# Fitting an antibody to the rod protein FlgB, one step at a time

## The surface under the antibody

The binder covers a patch of the target where strands and loops meet the flank of a helix. Part of the patch is greasy and aromatic, and charged residues of both signs are set around it. The target is the flagellar basal body rod protein FlgB from unclassified Candidatus Rokubacteria, a building block of the bacterial flagellum's rod. The binder is an antibody Fv, with one heavy-chain and one light-chain variable domain.

Target sequence: MLSRLFEGTVDRLSQGLAFARERQAVVARNIANAETPGYQAQDVVFDDLLASASSGGPGAPAAAAPSRQIPARDGLARSDGNDVHLDRQMARLAETQIYQQALVQILSSHFTALKQAISGRV

Starting design, heavy chain then light chain: VH: EVQLVESGGGLVQPGGSLRLSCAASGFTISDYSMHWVRQATGKGLEWVSGITRLGYIQYPDSVKGRFTISRENAKNSLYLQMNSLRAGDTAVYYCARLVKYFSYGGGGMDVWGQGTTVTVSS VL: DIQMTQSPSTLSASVGDRVTITCRASQSIQIFLAWYQQKPGKAPKLLIYKASSLESGVPSRFSGSGSGTEFTLTISSLQPDDFATYYCKQHLIGYTFGQGTKVEIK

The two are predicted to dock like this:
Amino acid sequence: MLSRLFEGTVDRLSQGLAFARERQAVVARNIANAETPGYQAQDVVFDDLLASASSGGPGAPAAAAPSRQIPARDGLARSDGNDVHLDRQMARLAETQIYQQALVQILSSHFTALKQAISGRV
Amino acid sequence: EVQLVESGGGLVQPGGSLRLSCAASGFTISDYSMHWVRQATGKGLEWVSGITRLGYIQYPDSVKGRFTISRENAKNSLYLQMNSLRAGDTAVYYCARLVKYFSYGGGGMDVWGQGTTVTVSS
Amino acid sequence: DIQMTQSPSTLSASVGDRVTITCRASQSIQIFLAWYQQKPGKAPKLLIYKASSLESGVPSRFSGSGSGTEFTLTISSLQPDDFATYYCKQHLIGYTFGQGTKVEIK
Repeated sequence: MLSRLFEGTVDRLSQGLAFARERQAVVARNIANAETPGYQAQDVVFDDLLASASSGGPGAPAAAAPSRQIPARDGLARSDGNDVHLDRQMARLAETQIYQQALVQILSSHFTALKQAISGRV
Repeated sequence: EVQLVESGGGLVQPGGSLRLSCAASGFTISDYSMHWVRQATGKGLEWVSGITRLGYIQYPDSVKGRFTISRENAKNSLYLQMNSLRAGDTAVYYCARLVKYFSYGGGGMDVWGQGTTVTVSS
Repeated sequence: DIQMTQSPSTLSASVGDRVTITCRASQSIQIFLAWYQQKPGKAPKLLIYKASSLESGVPSRFSGSGSGTEFTLTISSLQPDDFATYYCKQHLIGYTFGQGTKVEIK
């Protein structure tokens, strides 16, 4: 019973963390190429797992769609064709960190609910 | 053009049942998390059900056990089966689409239908 | 469950006014908050997502701020088209809307 309650949550947390790590790597590549002529900044998009992870039931299917790498399209390219906007890359890093923190908060909410259920059993 | 059209509302007695439909056009319904949100006359919005891309289903406690969300991908349609209806279920029911990716909307409901009215009255 | 409380419930303002609407969560929701506009007889319209990001096609006079438990929707210079009811919504744990703030013409 308890292990099945965590199986879906652990899978989603792990998948969300993997997406977050992938996005961080792509953003780091954008930053490293901020002065590379013709470089087009990329981003990583993935499913919103937060609401699904928060419902507290048996886990959703593990087969979430894979992440996708897409052009960032943050604004006009410079004269050398490079379209990296560092302020946007820093914003993406912050968003990714907040996403990671949200996954941990959802897990903590589930632990609180389990503690209450265990405490209610005599 | 992206569009959601609800139907199936009407007058029903307390304890009765009603099935709402939401036809989607301009996008593939199975690519998004889909939701029902209701609004009683002169009142605020209340989320009542959701189904994720992978088929994970969510309900608030107020309707759990009485309402069943489903979708039919071949007809590009979302449904809400409402049983054991109460006077408090009287509302306009909206079908809403959740944005697909964290990077673009992070849980925003970006497409809404016009709503269908359910009245529970003896 | 996360409760969302909006203030004020009703706000009277004139065209050109700066309007501020507050939304408070009963526990931290980080940035997982959206703002919606609804006109009578119409479905809600997404204005702001991720607390502060403007949805495509929404005028730049709308802005959102806040994180954690306290969030603000600001209309920098109210226009006739902005008289409506505004809702916040959290999506960290389930989905919860605030009770709404009606912006009326003074």

Every structure here, and every verdict on binding, was computed from predicted models; nothing was measured in a laboratory. Antibody residues are numbered sequentially along each chain and always carry a chain label; residues without one belong to the target.

In the starting model, heavy-chain Arg53 formed a salt bridge with Asp47, while heavy-chain Tyr101, Phe102 and Tyr104 lay over Val45 and Phe46. On the other side, light-chain Lys50 paired with Glu95, and light-chain Phe32 sat against Leu50, Ile98 and Ala102. Each step below tested edits on the parent sequence, the best design so far.

## CDR-H2 and the light-chain loops

The first step combined heavy-chain Thr52Val in CDR-H2 with heavy-chain Gly106Asp in CDR-H3. Thr52 made slight contact with Ser52, and Gly106 came near Asp48. The variant was expected to be a weaker binder, so the parent sequence stayed. The model gave no reliable pose. Aspartate may have placed a negative charge too close to Asp48, but the two edits cannot be separated.

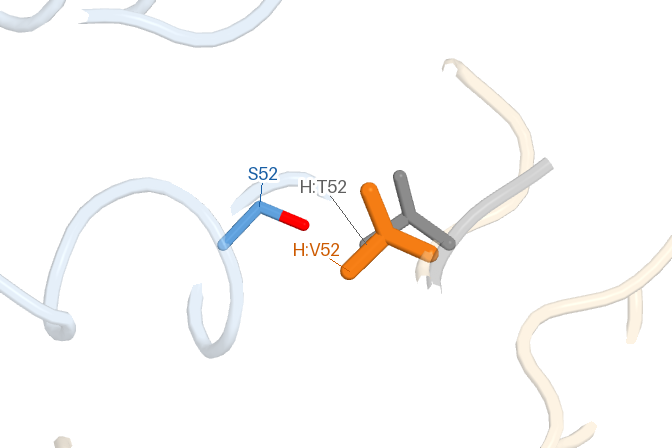
Heavy-chain Thr52Val near target Ser52, with the old side chain gray, the new one orange and the target blue, the variant laid onto the earlier pose. In every panel, a dashed line is a polar contact in that particular model; the text follows the consensus of the predictions, so the two can differ.

The next step paired light-chain Lys50Thr with light-chain Ile93Gln. Lys50 held the salt bridge with Glu95; Ile93 only grazed Ser54 and Ser109. Predicted binding was weaker, and the parent sequence was kept. Again no dependable pose emerged. Threonine has no charge to offer Glu95, which may have contributed.

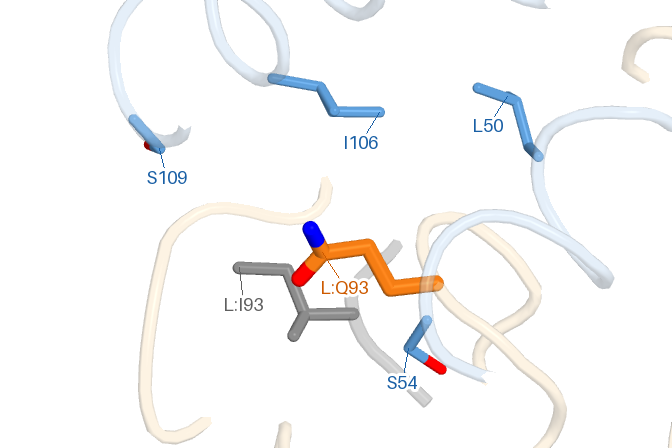
Light-chain Ile93Gln near target residues Leu50, Ser54, Ile106 and Ser109.

Three edits followed together: heavy-chain Tyr56Trp, light-chain Ile31Val and light-chain Leu92Ile. Tyr56 packed on Arg12, Ser55 and Ala60 and hydrogen-bonded to Ser55. Ile31 rested on Ile98, and Leu92 on Ala102, Gln105 and Ile106. The variant scored level with the parent sequence, which was not replaced. The pose shifted: Trp56 moved onto Gln15, Ala51 and Ser52, Ile92 touched Tyr99 and Ile106, and Val31 had no steady contact. Heavy-chain Thr52 and light-chain Gln30 gained packing on Asp48 and Ile98, so gains and losses may have roughly cancelled.

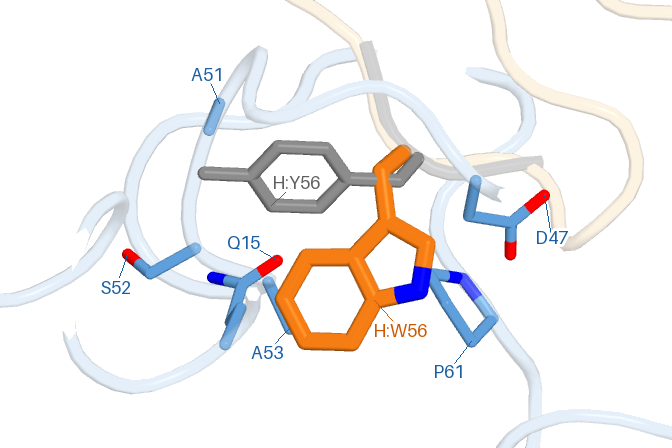
Heavy-chain Tyr56Trp near target residues Gln15, Ala51, Ser52 and Pro61, with the old binder laid onto the new pose.

## Salt bridges at Asp47 and Glu95

This step joined heavy-chain Arg53Leu to light-chain Ser28Leu. Arg53 held the salt bridge with Asp47, and the backbone of Ser28 hydrogen-bonded to Gln105. The variant scored below the parent sequence, which carried on. No trustworthy pose was found. Leucine cannot form a salt bridge, so Asp47 probably lost its charged partner.

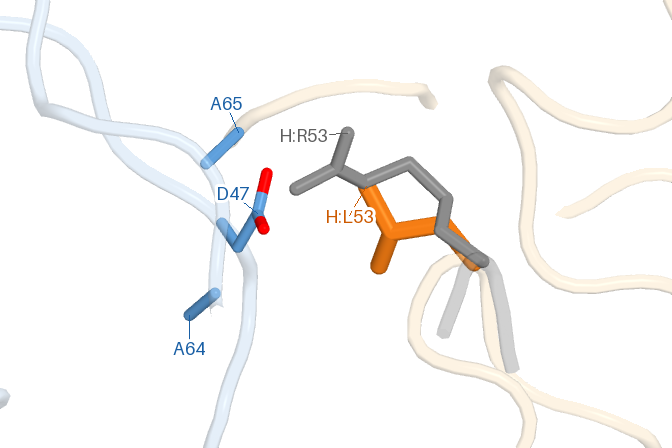
Heavy-chain Arg53Leu near target residues Asp47, Ala64 and Ala65, the variant laid onto the earlier pose.

Next came heavy-chain Arg53Lys, heavy-chain Phe102Tyr and light-chain Ile93Val. Arg53 again stood opposite Asp47. Phe102 packed on Phe46, Glu95 and Tyr99 and shared a backbone-to-backbone hydrogen bond with Phe46; Ile93 made only marginal contact. Predicted binding was weaker, and the parent sequence remained. Lysine keeps the positive charge, so charge alone does not account for the result, and without a reliable pose there were no contacts to explain it.

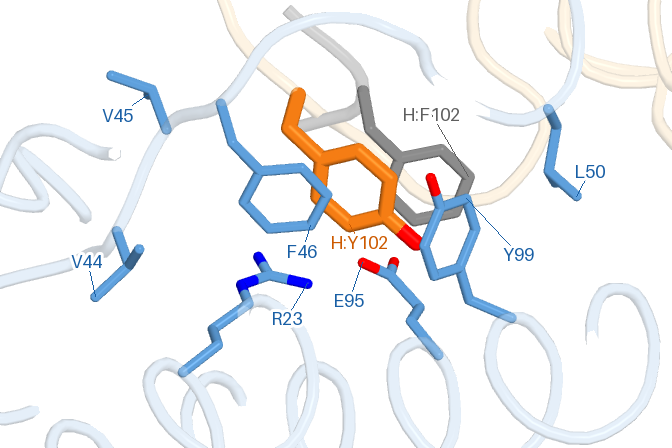
Heavy-chain Phe102Tyr near target residues Val45, Phe46, Glu95 and Tyr99.

Heavy-chain Gln58Ile, heavy-chain Tyr104Trp and light-chain Lys50Arg were then tried together. Gln58 hydrogen-bonded to the backbone of Ala51 and packed on Ser55, Tyr104 lay on Val45, and Lys50 paired with Glu95. The combination was expected to be a weaker binder, leaving the parent sequence in place. The pose was once more uncertain. Isoleucine's side chain cannot hydrogen-bond as glutamine's does, one possible cost among three edits.

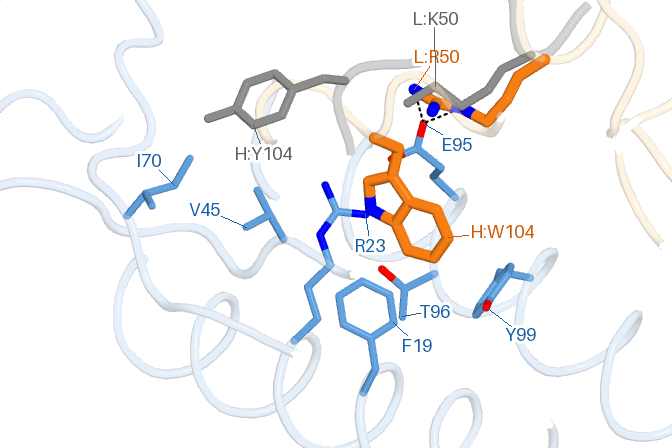
Heavy-chain Tyr104Trp and light-chain Lys50Arg near target residues Val45, Ile70, Glu95 and Tyr99.

## The base of CDR-H3 and CDR-L1

Here heavy-chain Lys100Arg was combined with light-chain Gln30Leu. Lys100 came only lightly against Phe46, Asp47 and Asp48, while Gln30 packed on Gln101 and hydrogen-bonded to Gln105. Predicted binding was much stronger, and this variant became the parent sequence. Arg100 formed a salt bridge with Asp47 and a backbone-to-backbone hydrogen bond with Asp48. Leu30 packed on Ile98, Gln101 and Ala102. Heavy-chain Thr52 and Tyr56 also gained contacts, with Ala51 and Ser52 and with the backbone of Gly8. A greasy side chain plausibly suits Ile98 and Ala102, though the step does not show which edit mattered more.

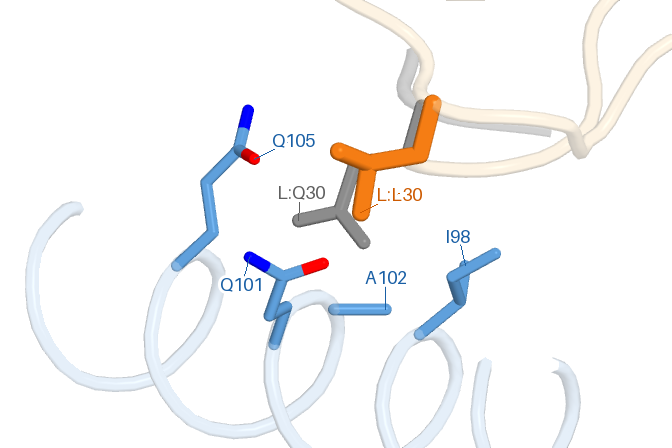
Light-chain Gln30Leu near target residues Ile98, Gln101, Ala102 and Gln105.

The following step made heavy-chain Phe102Met and light-chain Gly94Ser. In the new parent, Phe102 packed on Phe46, Asp48, Glu95 and Tyr99 and kept its backbone bond to Phe46; Gly94 skimmed Ser54. The variant scored far below the parent sequence, which stayed. Met102 held the backbone bond but packed only on Val45, and Ser94 did no more than glycine had. Heavy-chain Tyr104 shifted onto Glu95 and Tyr99, and Arg100 lost its backbone bond to Asp48. Methionine lacks the aromatic ring, which may be why Phe102's broad packing was not recovered.

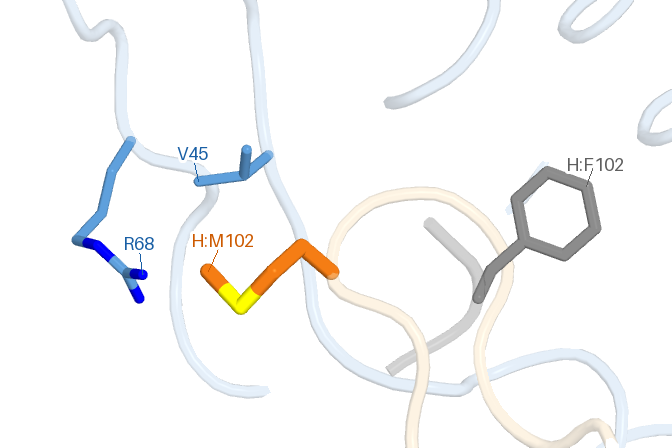
Heavy-chain Phe102Met near target residues Val45 and Arg68, with the old binder laid onto the new pose.

Heavy-chain Tyr56Glu was next, with light-chain Ile31Leu and Phe32Leu. Tyr56 hydrogen-bonded to Arg12 and to the backbone of Gly8, and packed on both as well as on Ser52, Ser55 and Pro61. Ile31 lay on Ile98; Phe32 covered Leu50, Ile98, Tyr99 and Ala102. Predicted binding was weaker, and the parent sequence was retained. Glu56 did form a salt bridge with Arg12 and a hydrogen bond to Ser52, and Leu31 still met Ile98. Leu32, however, reached only Leu50; being smaller than phenylalanine, it may have left part of the greasy surface uncovered.

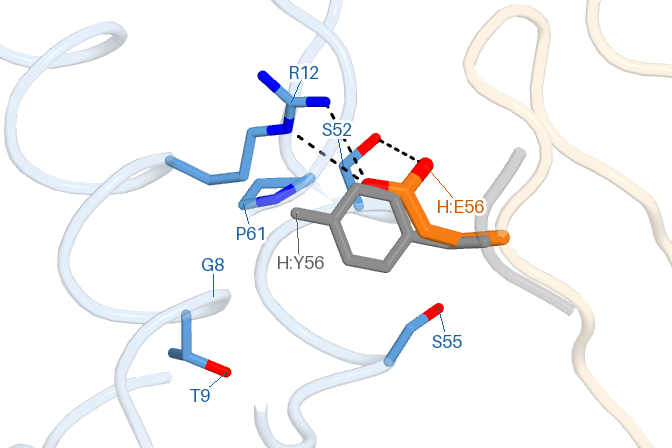
Heavy-chain Tyr56Glu near target residues Gly8, Arg12, Ser52, Ser55 and Pro61.

## The tip of CDR-H3

This step made heavy-chain Leu98Thr, Ser103Glu and Tyr104Phe. Leu98 had no steady contact with the target. Ser103 hydrogen-bonded to the backbone of Val44, and Tyr104 hydrogen-bonded to Asp43 while packing on Val45 and Ile70. The variant was expected to be a much weaker binder, and the parent sequence held. Thr98 and Glu103 touched nothing steadily, and Phe104 swung onto Arg23, Phe46, Glu95, Thr96 and Tyr99. Phenylalanine lacks the hydroxyl group that tyrosine can use for hydrogen bonding, which may have cost the link to Asp43.

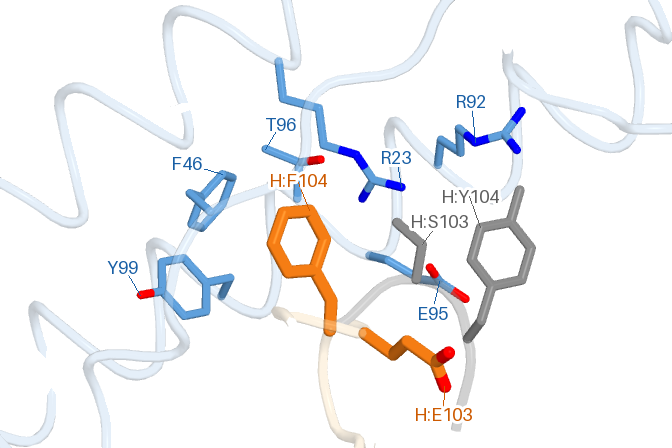
Heavy-chain Tyr104Phe and Ser103Glu near target residues Arg23, Phe46, Glu95 and Tyr99, with the old binder laid onto the new pose.

Two neighbors then changed at once, heavy-chain Phe102Met and Tyr104Trp. Their old contacts were those just described: Phe102 on Phe46, Asp48, Glu95 and Tyr99, and Tyr104 on Asp43, Val45 and Ile70. Predicted binding was much weaker, so the parent sequence stood. Met102 packed only on Glu95, and Trp104 settled on Phe46, Leu50 and Tyr99. Tryptophan's larger size may have kept it out of tyrosine's place, but the edits were not tested apart here.

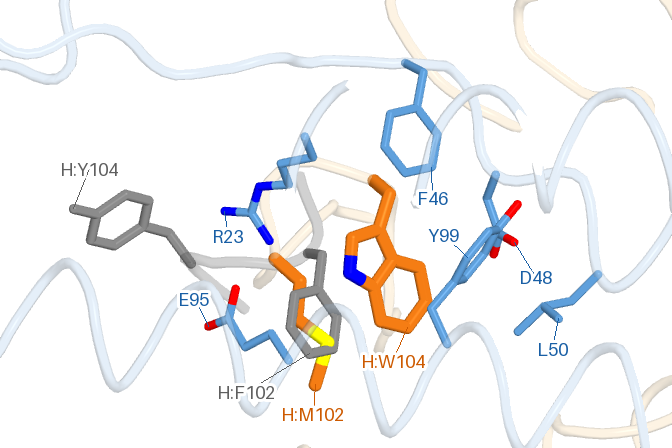
Heavy-chain Tyr104Trp and Phe102Met near target residues Phe46, Leu50, Glu95 and Tyr99, with the old binder laid onto the new pose.

## Arg12, Asp43 and the surrounding rim

The next three edits were heavy-chain Leu54Tyr, Tyr56Glu and Ser103Arg. Leu54 packed on Ala62, Ala63 and Ala64, with a backbone-to-backbone hydrogen bond to Ala62. Tyr56 and Ser103 made the contacts with Arg12 and Val44 described above. The variant scored above the parent sequence and replaced it. Tyr54 packed on Arg12 and Ala64 and hydrogen-bonded to Asp47 and the backbone of Ala65. Glu56 paired with Arg12, and Arg103 with Asp43, despite lying near the like-charged Arg23 and Arg92. The new pairs of opposite charge are a likely part of the gain.

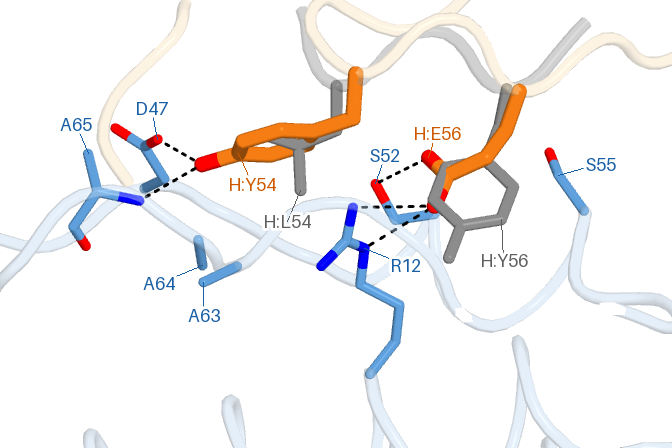
Heavy-chain Leu54Tyr and Tyr56Glu near target residues Arg12, Asp47, Ser52 and Ala65.

Heavy-chain Glu56Tyr and Arg103Ser then restored two earlier residues, alongside light-chain Leu30Asn. At stake were the salt bridges to Arg12 and Asp43, and Leu30's packing on Ile98, Gln101 and Ala102. The variant was expected to be a much weaker binder, and the parent sequence was unchanged. In a different pose, Tyr56 packed on Leu50 and Pro61, Ser103 had no steady contact, and Asn30 met only Ala102. Losing both charge pairs may have hurt, but the polar asparagine could have contributed too.

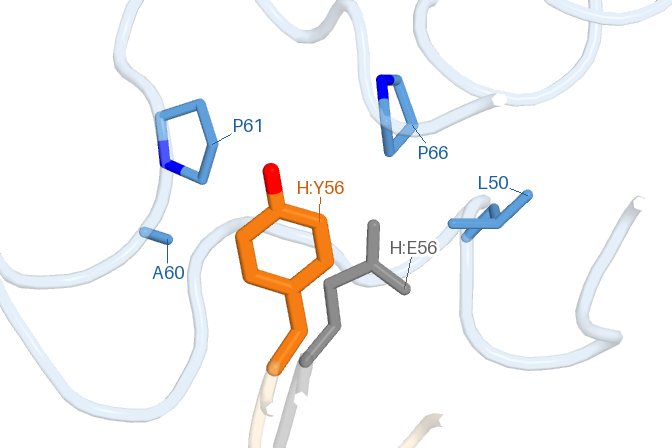
Heavy-chain Glu56Tyr near target residues Leu50, Ala60, Pro61 and Pro66, with the old binder laid onto the new pose.

Heavy-chain Thr52His and Gly107Gln came with light-chain Ser28Gln. Thr52 packed on Ala51, Gly107 lightly met Asp48, and the backbone of Ser28 hydrogen-bonded to Gln105. Predicted binding was much weaker, and the parent sequence was kept. His52 had no steady contact, Gln107 brushed Ala51, and Gln28 packed on Gln105. As the pose shifted, heavy-chain Arg53 and Tyr54 both lost their bonds to Asp47. All three new side chains are larger, and crowding is one possible cause.

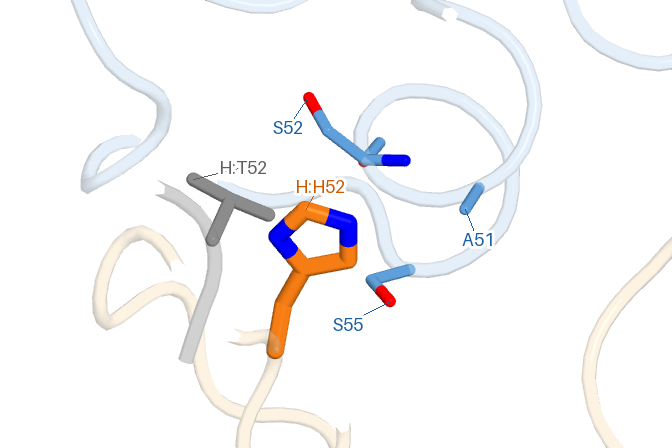
Heavy-chain Thr52His near target residues Ala51, Ser52 and Ser55.

Another step edited only the light chain: Ser53Asp, His91Tyr and Ile93Thr. Ser53 and His91 had no steady contact; Ile93 lightly touched Ser54, Ile106 and Ser109. The variant scored above the parent sequence and took its place. Yet Asp53 lay near the like-charged Glu95, Tyr91 only grazed Leu50, and Thr93 only Ser54. Light-chain Leu92 gained packing on Leu50, while three heavy-chain hydrogen bonds disappeared. The contacts do not explain this gain.

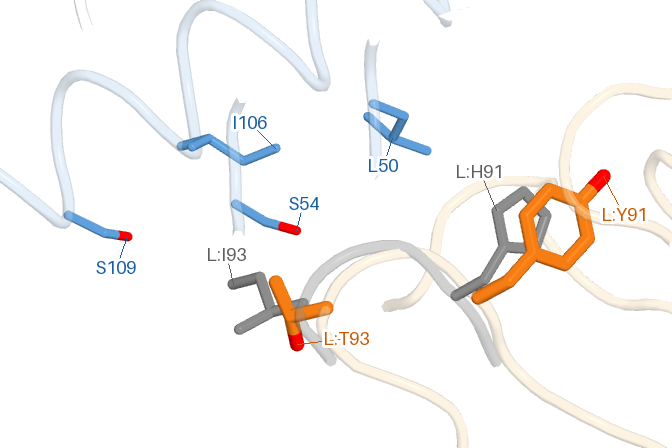
Light-chain Ile93Thr and His91Tyr near target residues Leu50, Ser54, Ile106 and Ser109.

## The finished interface

That light-chain variant was the best design overall, and it is predicted to bind far more strongly than the starting one.

Final design, heavy chain then light chain: VH: EVQLVESGGGLVQPGGSLRLSCAASGFTISDYSMHWVRQATGKGLEWVSGITRYGEIQYPDSVKGRFTISRENAKNSLYLQMNSLRAGDTAVYYCARLVRYFRYGGGGMDVWGQGTTVTVSS VL: DIQMTQSPSTLSASVGDRVTITCRASQSILIFLAWYQQKPGKAPKLLIYKASDLESGVPSRFSGSGSGTEFTLTISSLQPDDFATYYCKQYLTGYTFGQGTKVEIK

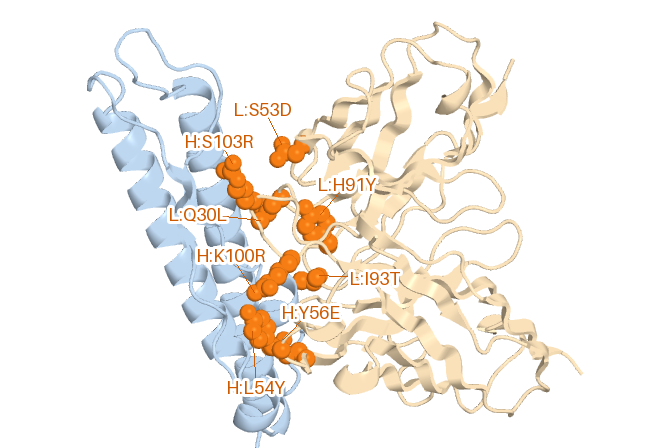
The whole final complex, with the target pale blue, the binder pale orange and the side chains that differ from the start as orange spheres.

## What this target wants from a binder

The predictions favor matching the target's charges. Asp47 was met by arginine at heavy-chain 53 and 100, Arg12 by glutamate at heavy-chain 56, and Asp43 by arginine at heavy-chain 103. Glutamate at 56 also appeared in a weaker combination, so its worth depends on its companions or remains unproven. Lysine at light-chain 50 suits Glu95; both replacements came in weaker combinations.

Over the greasy center, the predictions favor aromatic residues: phenylalanine at heavy-chain 102 and light-chain 32, and tyrosine at heavy-chain 104. Every replacement tried there scored lower, though always alongside other edits. Leucine at light-chain 30 fits beside Ile98 and Ala102, and tyrosine at heavy-chain 54 can reach Asp47.

It seems wise to avoid bulk at heavy-chain 52, added side chains at the glycines of heavy-chain 106 and 107, and negative charge at heavy-chain 103, close to Asp43. The light-chain edits at 53, 91 and 93 helped as a set, for reasons the model leaves open. Because edits were nearly always grouped, these are leanings to test one residue at a time.